The target was an XRE family transcriptional regulator from Alphaproteobacteria, or possibly one domain of it, with the sequence: MRLTAIFARNLRLCRQESGLTQERLAEFAGLDRNFIGKLEREECSPTLETIEALSLALQINAERLIERPFLTPQK

The starting binder was a nanobody of 122 residues: QVQLQESGGGSVQAGGSLKLSCAASGRISSQFLMGWFRQAPGQDREFVATINADGDTRYADSVKGRFTISRDNAKNTGYLQMNSLKPEDTAVYYCAALDRPSPGSRSQDLYWGQGTQVTVSS

In silico complex, binder last:
């Protein structure tokens, strides 16, 4: 599985577990509201700064967003 | 059940400073993320800064180097030090919190303050 696909899947899962909409996550990460949807659909690739912003807003470690889907329970 | 109360807003001349406070009361955990946002008339609400319980921060590009977010975890209070204020910083400033209500929960509850006016005159 490509890293962009892993990221998109993990982002959606972590966001849904957090109870945040795409709009709310974007707001707290300081990102455009449509950008979360694009990331979750693999329409663009995140920068490291984007990963950092999302991990902070989700209150998770950044590695959770790029870890392989069956290796570690999400925090 | 959780209330956020902003304070410290007011009017200043361009180049001046203000310090905003956001006190959280009620049953909030020690692990909440606090954020500051602002809304000028006719504009969408804009991200300003966030700080998590560990002290990790992010800032909007428009405020980097001028604003500093901080927190006192013992008081469940966050602060926004605003230096070198410009007329374009004029807005209602809102604090917000994302709180995990229990240690095992990944869900986050969202709370907003009522806002405090900051006015910067040229």
């Amino acid at each position: 599985m490509r890293l962009t696909a892993i990221f998109a899947r993990n982002l959606r899962l972590c966001r849904q577990e957090s109870g945040l909409t795409q709009e709310r996550l974007a707001e707290f990460a300081g990102l455009d509201r449509n950008f979360i949807g694009k990331l979750e659909r693999e329409e663009c690739s995140p920068t490291l700064e984007t990963i950092e912003a999302l991990s902070l807003a989700l209150q998770i470690n950044a590695e959770r967003l790029i870890e392989r889907p069956f290796l570690t329970p999400q925090k | 059940q959780v209330q956020l109360q902003e304070s410290g807003g007011g009017s200043v001349q361009a180049g001046g400073s203000l310090k905003l406070s956001c006190a959280a009361s009620g049953r909030i955990s020690s692990q909440f993320l606090m954020g500051w946002f602002r809304q000028a008339p006719g504009q969408d609400r804009e991200f300003v800064a966030t700080i998590n319980a560990d002290g990790d921060t992010r800032y909007a590009d428009s405020v980097k180097g001028r604003f500093t977010i901080s927190r006192d975890n013992a008081k469940n209070t966050g602060y926004l030090q605003m230096n070198s204020l410009k007329p374009e910083d004029t807005a209602v400033y809102y604090c917000a919190a994302l709180d995990r209500p229990s240690p095992g929960s990944r869900s986050q509850d969202l709370y907003w303050g009522q806002g405090t006016q900051v006015t910067v005159s040229s």

Residues are numbered sequentially along each chain, not by an antibody convention. All structures and binding effects described here were computed, and none was measured.

The site was largely helical. Target F28 was surrounded by binder F37, F47 and W112 from the framework and A96, L98 and L110 from CDR3, while target E27 formed a salt bridge with binder R45. Binder L33 lay against target L56 and Q59, and CDR3 made hydrogen bonds to target E17, S18 and the stretch from A57 to Q59. Each mutant was built on and compared with the baseline, the best design up to that point, initially the starting nanobody.

Against the baseline, the L98I/S107D mutant lost heavily on predicted affinity. Binder L98 had contacted target L20 and F28 and bonded to Q59 through its backbone, while binder S107 had paired with the backbone of target E17. The mutant could not be placed reliably. Altered branching or an acid near target E17 may have been responsible.

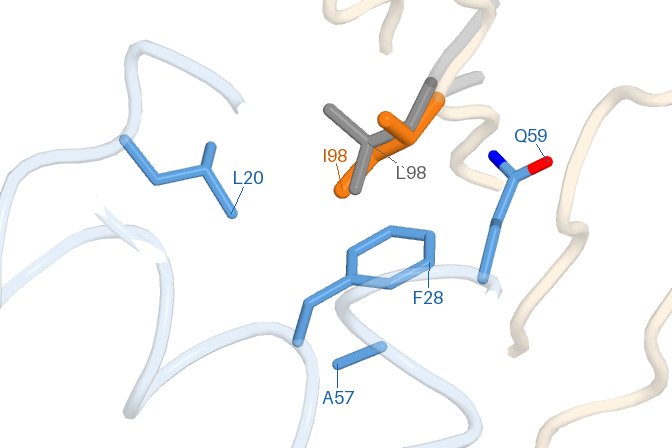
The L98I swap beside target L20, F28 and Q59, with the old side chain gray, the new one orange and target residues blue. Here and below, any dashes link polar atoms that lie close in one sampled model; the text goes by what most predictions agree on, which may be fewer bonds.

Carrying R58W and A96V, the nanobody was predicted to bind far more weakly than the baseline. Binder R58 had bonded to the backbone of target A29, and binder A96 had rested against target F28. No dependable binding mode emerged, possibly because one or both larger side chains lacked room.

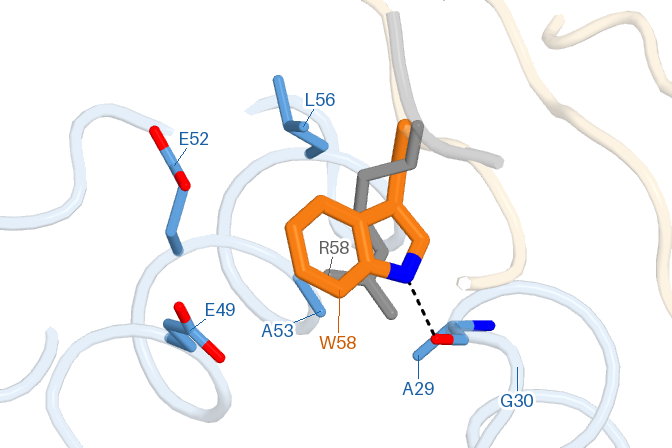
The R58W swap near target A29, A53 and L56.

The R100Y and S107I swaps greatly reduced predicted affinity. Binder R100 had bonded to the backbone of target L58 and Q59, an arrangement tyrosine would struggle to copy, although the complex was too uncertain to confirm this.

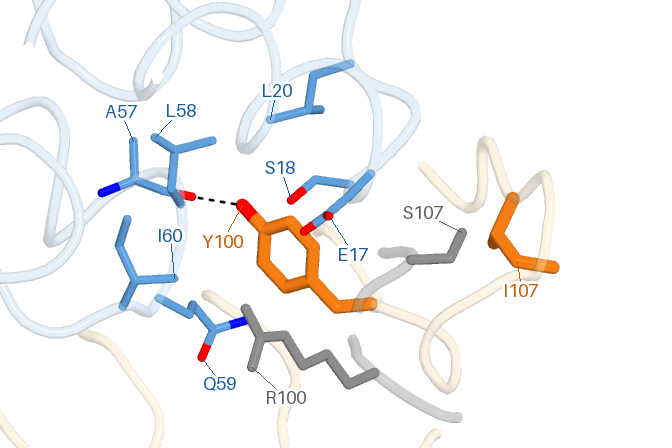
R100Y and S107I with target E17, S18, L58 and Q59.

With T57M, R58L and R100E, modelled binding deteriorated sharply. Binder M57, like the threonine, only grazed target L56, and binder L58 touched target A29 and A53 without the former hydrogen bond. Binder E100 had no stable contact, plausibly because a carboxylate cannot donate hydrogen bonds to backbone carbonyls. New contacts elsewhere did not compensate.

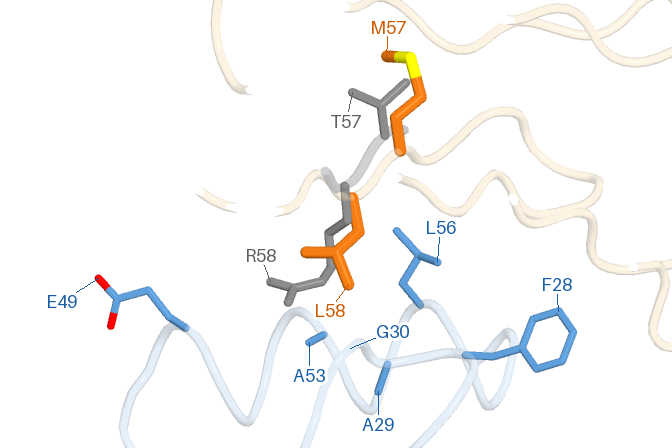
R58L and T57M with target A29, A53 and L56.

After L98D, R100M and L110P, the interface was expected to be much less stable, and its geometry was unresolved. The swaps removed two leucines from around target F28, introduced a charge there and took away the donors of binder R100, any of which could have mattered.

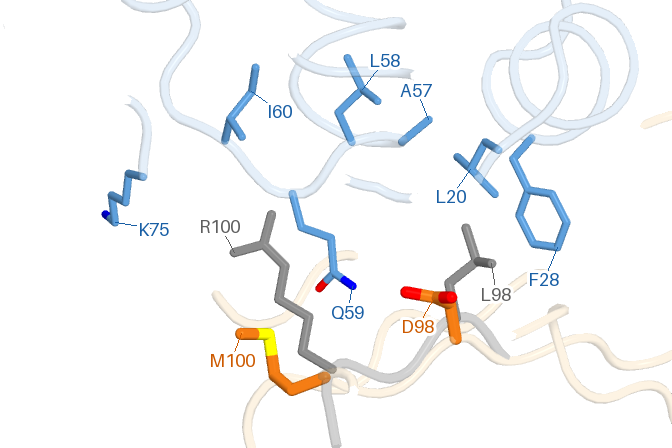
L98D and R100M laid onto the baseline pose, near target L20, F28 and Q59.

In the presence of Q31N and R58N, predicted binding was diminished. Binder position 31 remained peripheral, and binder N58 kept the bond to target A29 but no longer rested on A53. Binder R100 also lost its hold on target Q59, so the cost may have arisen away from either swap.

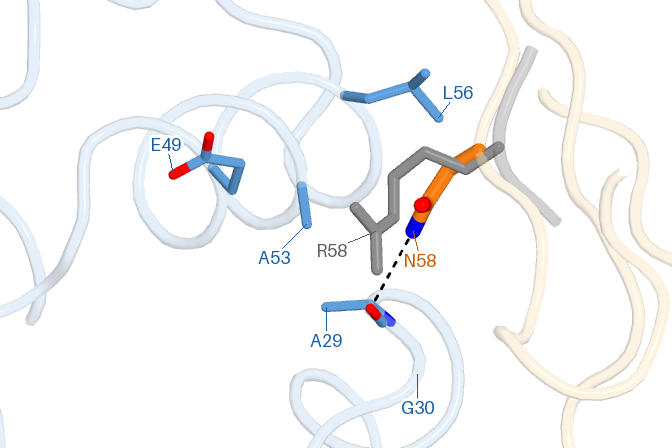
R58N with target A29, G30 and A53.

The S107N/Q108F mutant lost to the baseline on computed affinity. Binder F108 exchanged side-chain hydrogen bonds to target S18, A57 and Q59 for packing against S18, L20, L58 and Q59. Binder N107 lacked the backbone bond to target E17, and binder R100 released target L58 and Q59, suggesting that the ring fitted at its neighbours' expense.

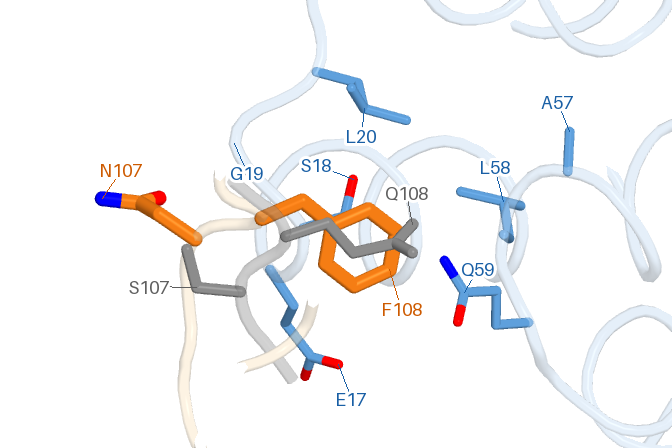
Q108F and S107N with target E17, S18, L20 and Q59.

Carrying R58S and L110F, the nanobody was a weaker predicted binder. Binder F110 still met target R24 and F28, but binder W112 lost contact with target E27 and F28, perhaps displaced by the new ring. The short binder S58 made no bond to target A29.

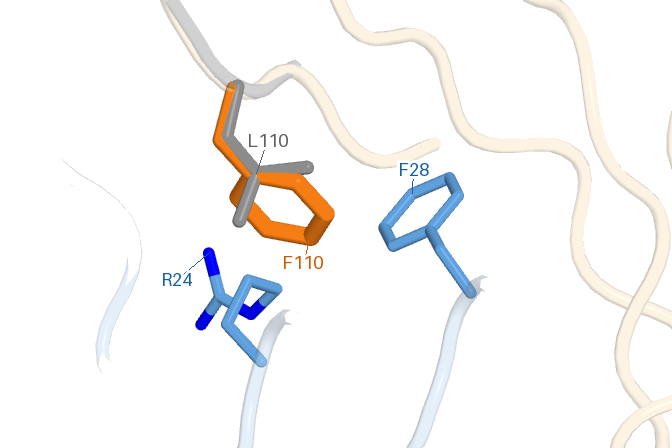
L110F beside target R24 and F28.

The Q31R, T50F and R100T swaps severely reduced modelled affinity and left the binder's placement uncertain. Binder Q31 and T50 had been marginal contacts, so losing R100 was a plausible cause, though added bulk at the other two positions could not be excluded.

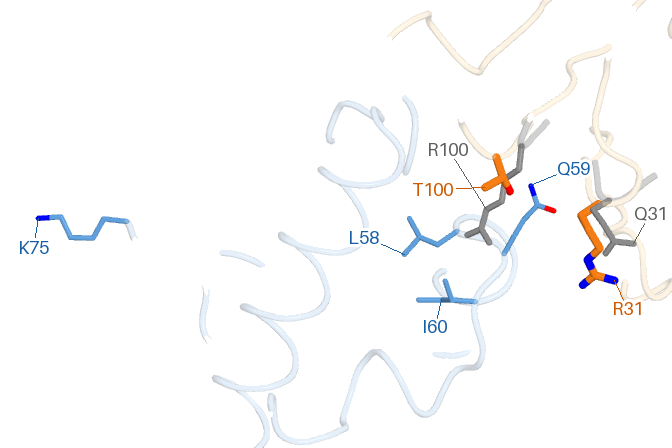
R100T and Q31R near target L58, Q59 and I60.

With R100S and R106D, predicted binding fell far below the baseline, and no reliable complex was obtained. Besides removing binder R100, the swaps put an acid where binder R106 had formed a salt bridge with target E17, which may have introduced repulsion.

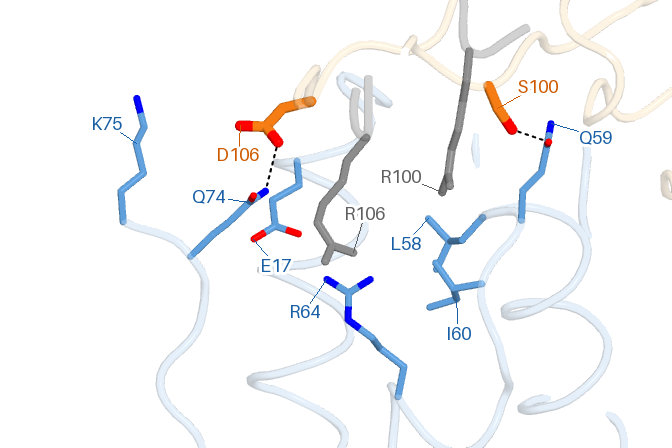
R106D and R100S with target E17, Q59 and R64.

The modelled interface after F32S, S107L and L110M was much less stable. Binder S32 stayed peripheral, and binder M110 retained contact with target R24 and F28. Binder L107 lost the backbone bond to target E17, and binder R100 no longer lay against target Q59, but these changes did not readily explain so large a decline.

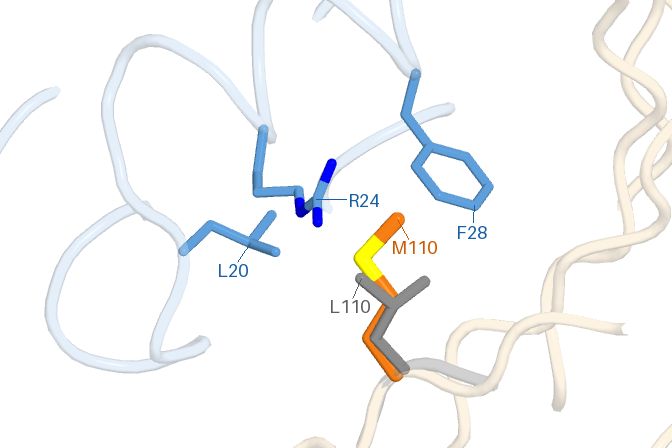
L110M with target L20, R24 and F28.

In the presence of Q31N, F32Y and Q108R, computed binding weakened. The binder shifted, with its R108 engaging target S18, G19, L20 and R24 and leaving A57 and Q59. Binder N31 gained a backbone bond to target Q59, but binder Y32 made no lasting contact and L98 and R100 each lost a hydrogen bond. The long arginine may have forced the rearrangement.

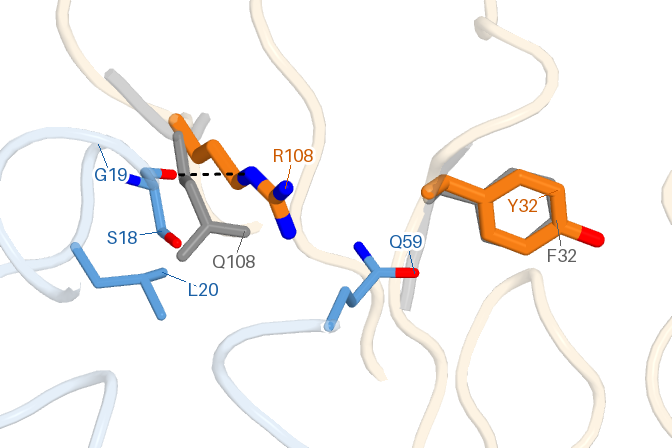
Q108R and F32Y near target S18, G19, L20 and Q59, with the old binder laid onto the new pose.

Against the baseline, the F32Y/R106P mutant tied on predicted affinity and was not retained. Binder Y32 only brushed target Q59, while binder P106 touched target E17 without a salt bridge. That bridge therefore seemed dispensable, perhaps because the arginine had also sat near the like charge of target R64.

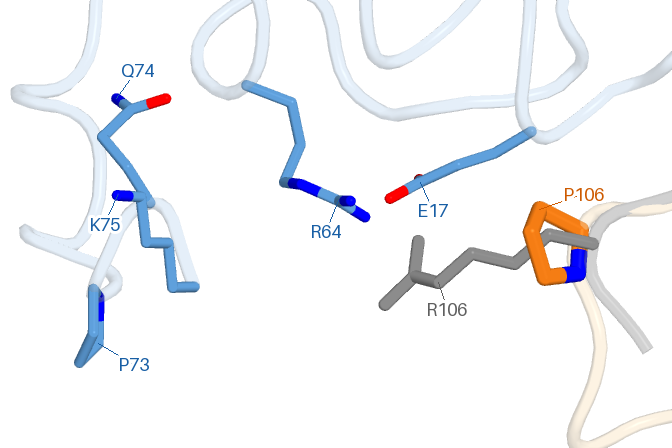
R106P with target E17 and R64.

Carrying T50N, R106Y and S107I, the nanobody was predicted to bind about as well as the baseline, which remained unchanged. Binder N50 bonded to the backbone of target F28, and binder Y106 lay against target E17, I60 and R64, bonding to the last. Hydrogen bonds lost by binder R100 and Q108 may have offset these gains. Binder I107 kept its backbone bond, and its tolerance here pointed to R100Y as the likelier liability in their earlier pairing.

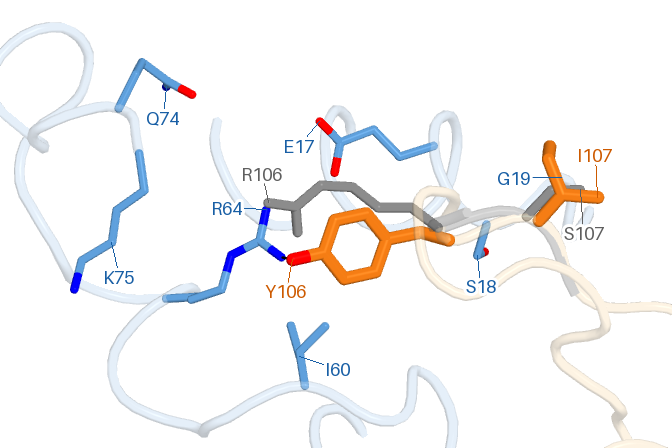
R106Y and S107I with target E17, I60 and R64.

The L33I, T50R and R58K swaps greatly lowered computed affinity, leaving no trustworthy orientation. Binder T50 had sat near target F28 and L56, probably a poor setting for a long, charged side chain, but the two conservative swaps also altered contacting residues.

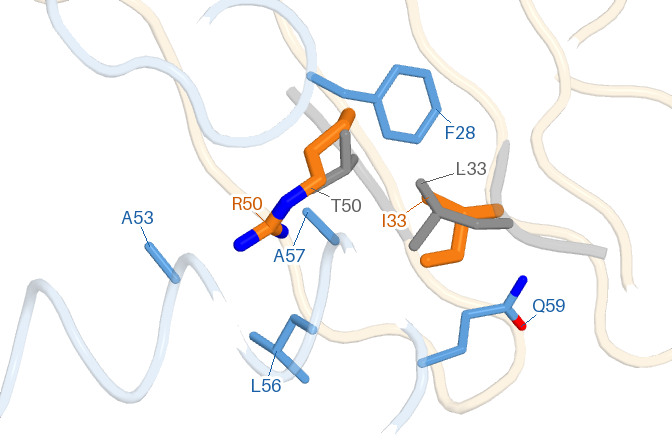
L33I and T50R near target F28, L56 and Q59.

With F32W, S107M and L110I, predicted binding improved, and this mutant became the baseline. Binder I110 reached target L20 as well as R24 and F28, and binder M107 kept the backbone bond to target E17 while settling against G19. Binder W32 remained marginal, and binder F47 gained contact with target A29. Broader nonpolar packing was a likely explanation, though no single swap could be credited.

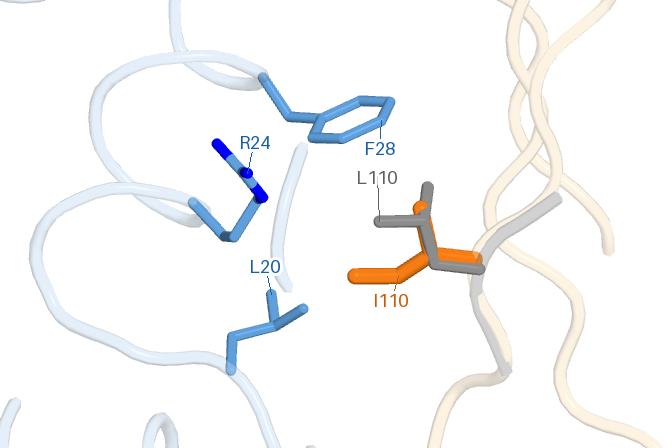
L110I with target L20, R24 and F28.

After R58N and Q108L, the interface was predicted to be more stable than the new baseline's, and both swaps were carried forward. Binder L108 gave up the glutamine's side-chain hydrogen bonds but kept the backbone bond to target S18 and nestled against S18, L58 and Q59. Binder N58 preserved the bond to target A29, and binder N52 gained contact with target L56. Since R58N had earlier accompanied a loss, the leucine was the likelier contributor, although the backgrounds differed.

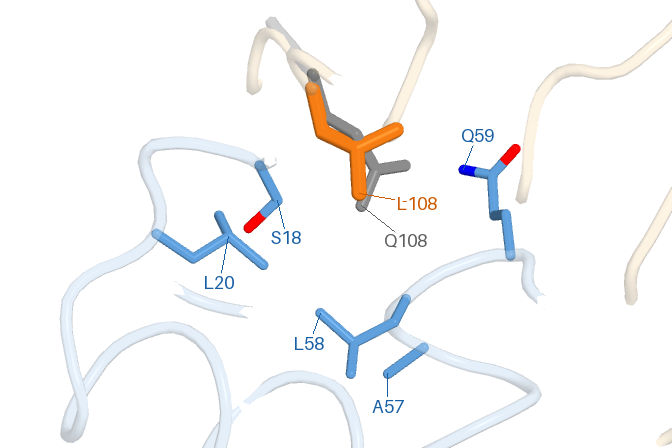
Q108L with target S18, L58 and Q59.

In the presence of L98N and I110S, modelled binding was greatly diminished, and the complex was poorly defined. Binder L98 and I110 had both flanked target F28, and polar replacements presumably covered its ring poorly.

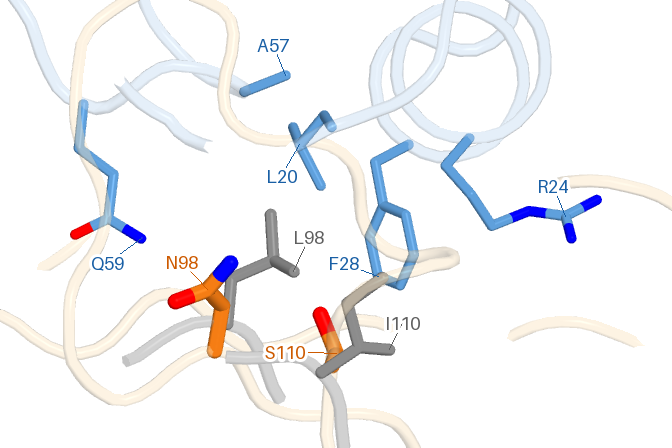
L98N and I110S laid onto the baseline pose, near target L20, R24 and F28.

The best design overall carried F32W, R58N, S107M, Q108L and L110I. It had a confidently modelled interface and was predicted to bind better than the starting nanobody. Its sequence was: QVQLQESGGGSVQAGGSLKLSCAASGRISSQWLMGWFRQAPGQDREFVATINADGDTNYADSVKGRFTISRDNAKNTGYLQMNSLKPEDTAVYYCAALDRPSPGSRMLDIYWGQGTQVTVSS

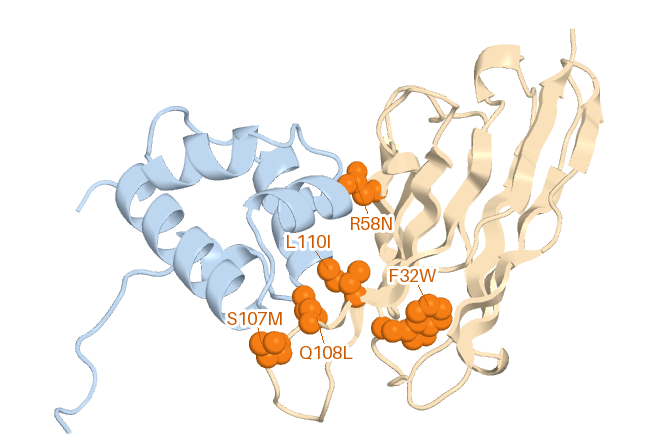
The final complex, with the target pale blue, the binder pale orange and side chains that differ from the start as orange spheres.

Overall, the predictions favored a nonpolar enclosure for target F28, formed by binder F37, F47, A96, L98, I110 and W112, with binder R45 paired to target E27 alongside. Around target Q59, they favored binder L33, a moderately sized aliphatic residue at 108, and arginine at 100 to bond with the target backbone. Binder position 58 was best served by a side chain that bonded to target A29, and methionine suited 107. Position 106 tolerated proline or tyrosine.

The changes to avoid were replacement of binder L98 or R100, which always accompanied a large predicted loss, and, more tentatively, acids near target E17, phenylalanine or arginine at binder 50 or 108, and aromatic or polar residues at 110. Because every mutant combined several swaps, these preferences remained inferences.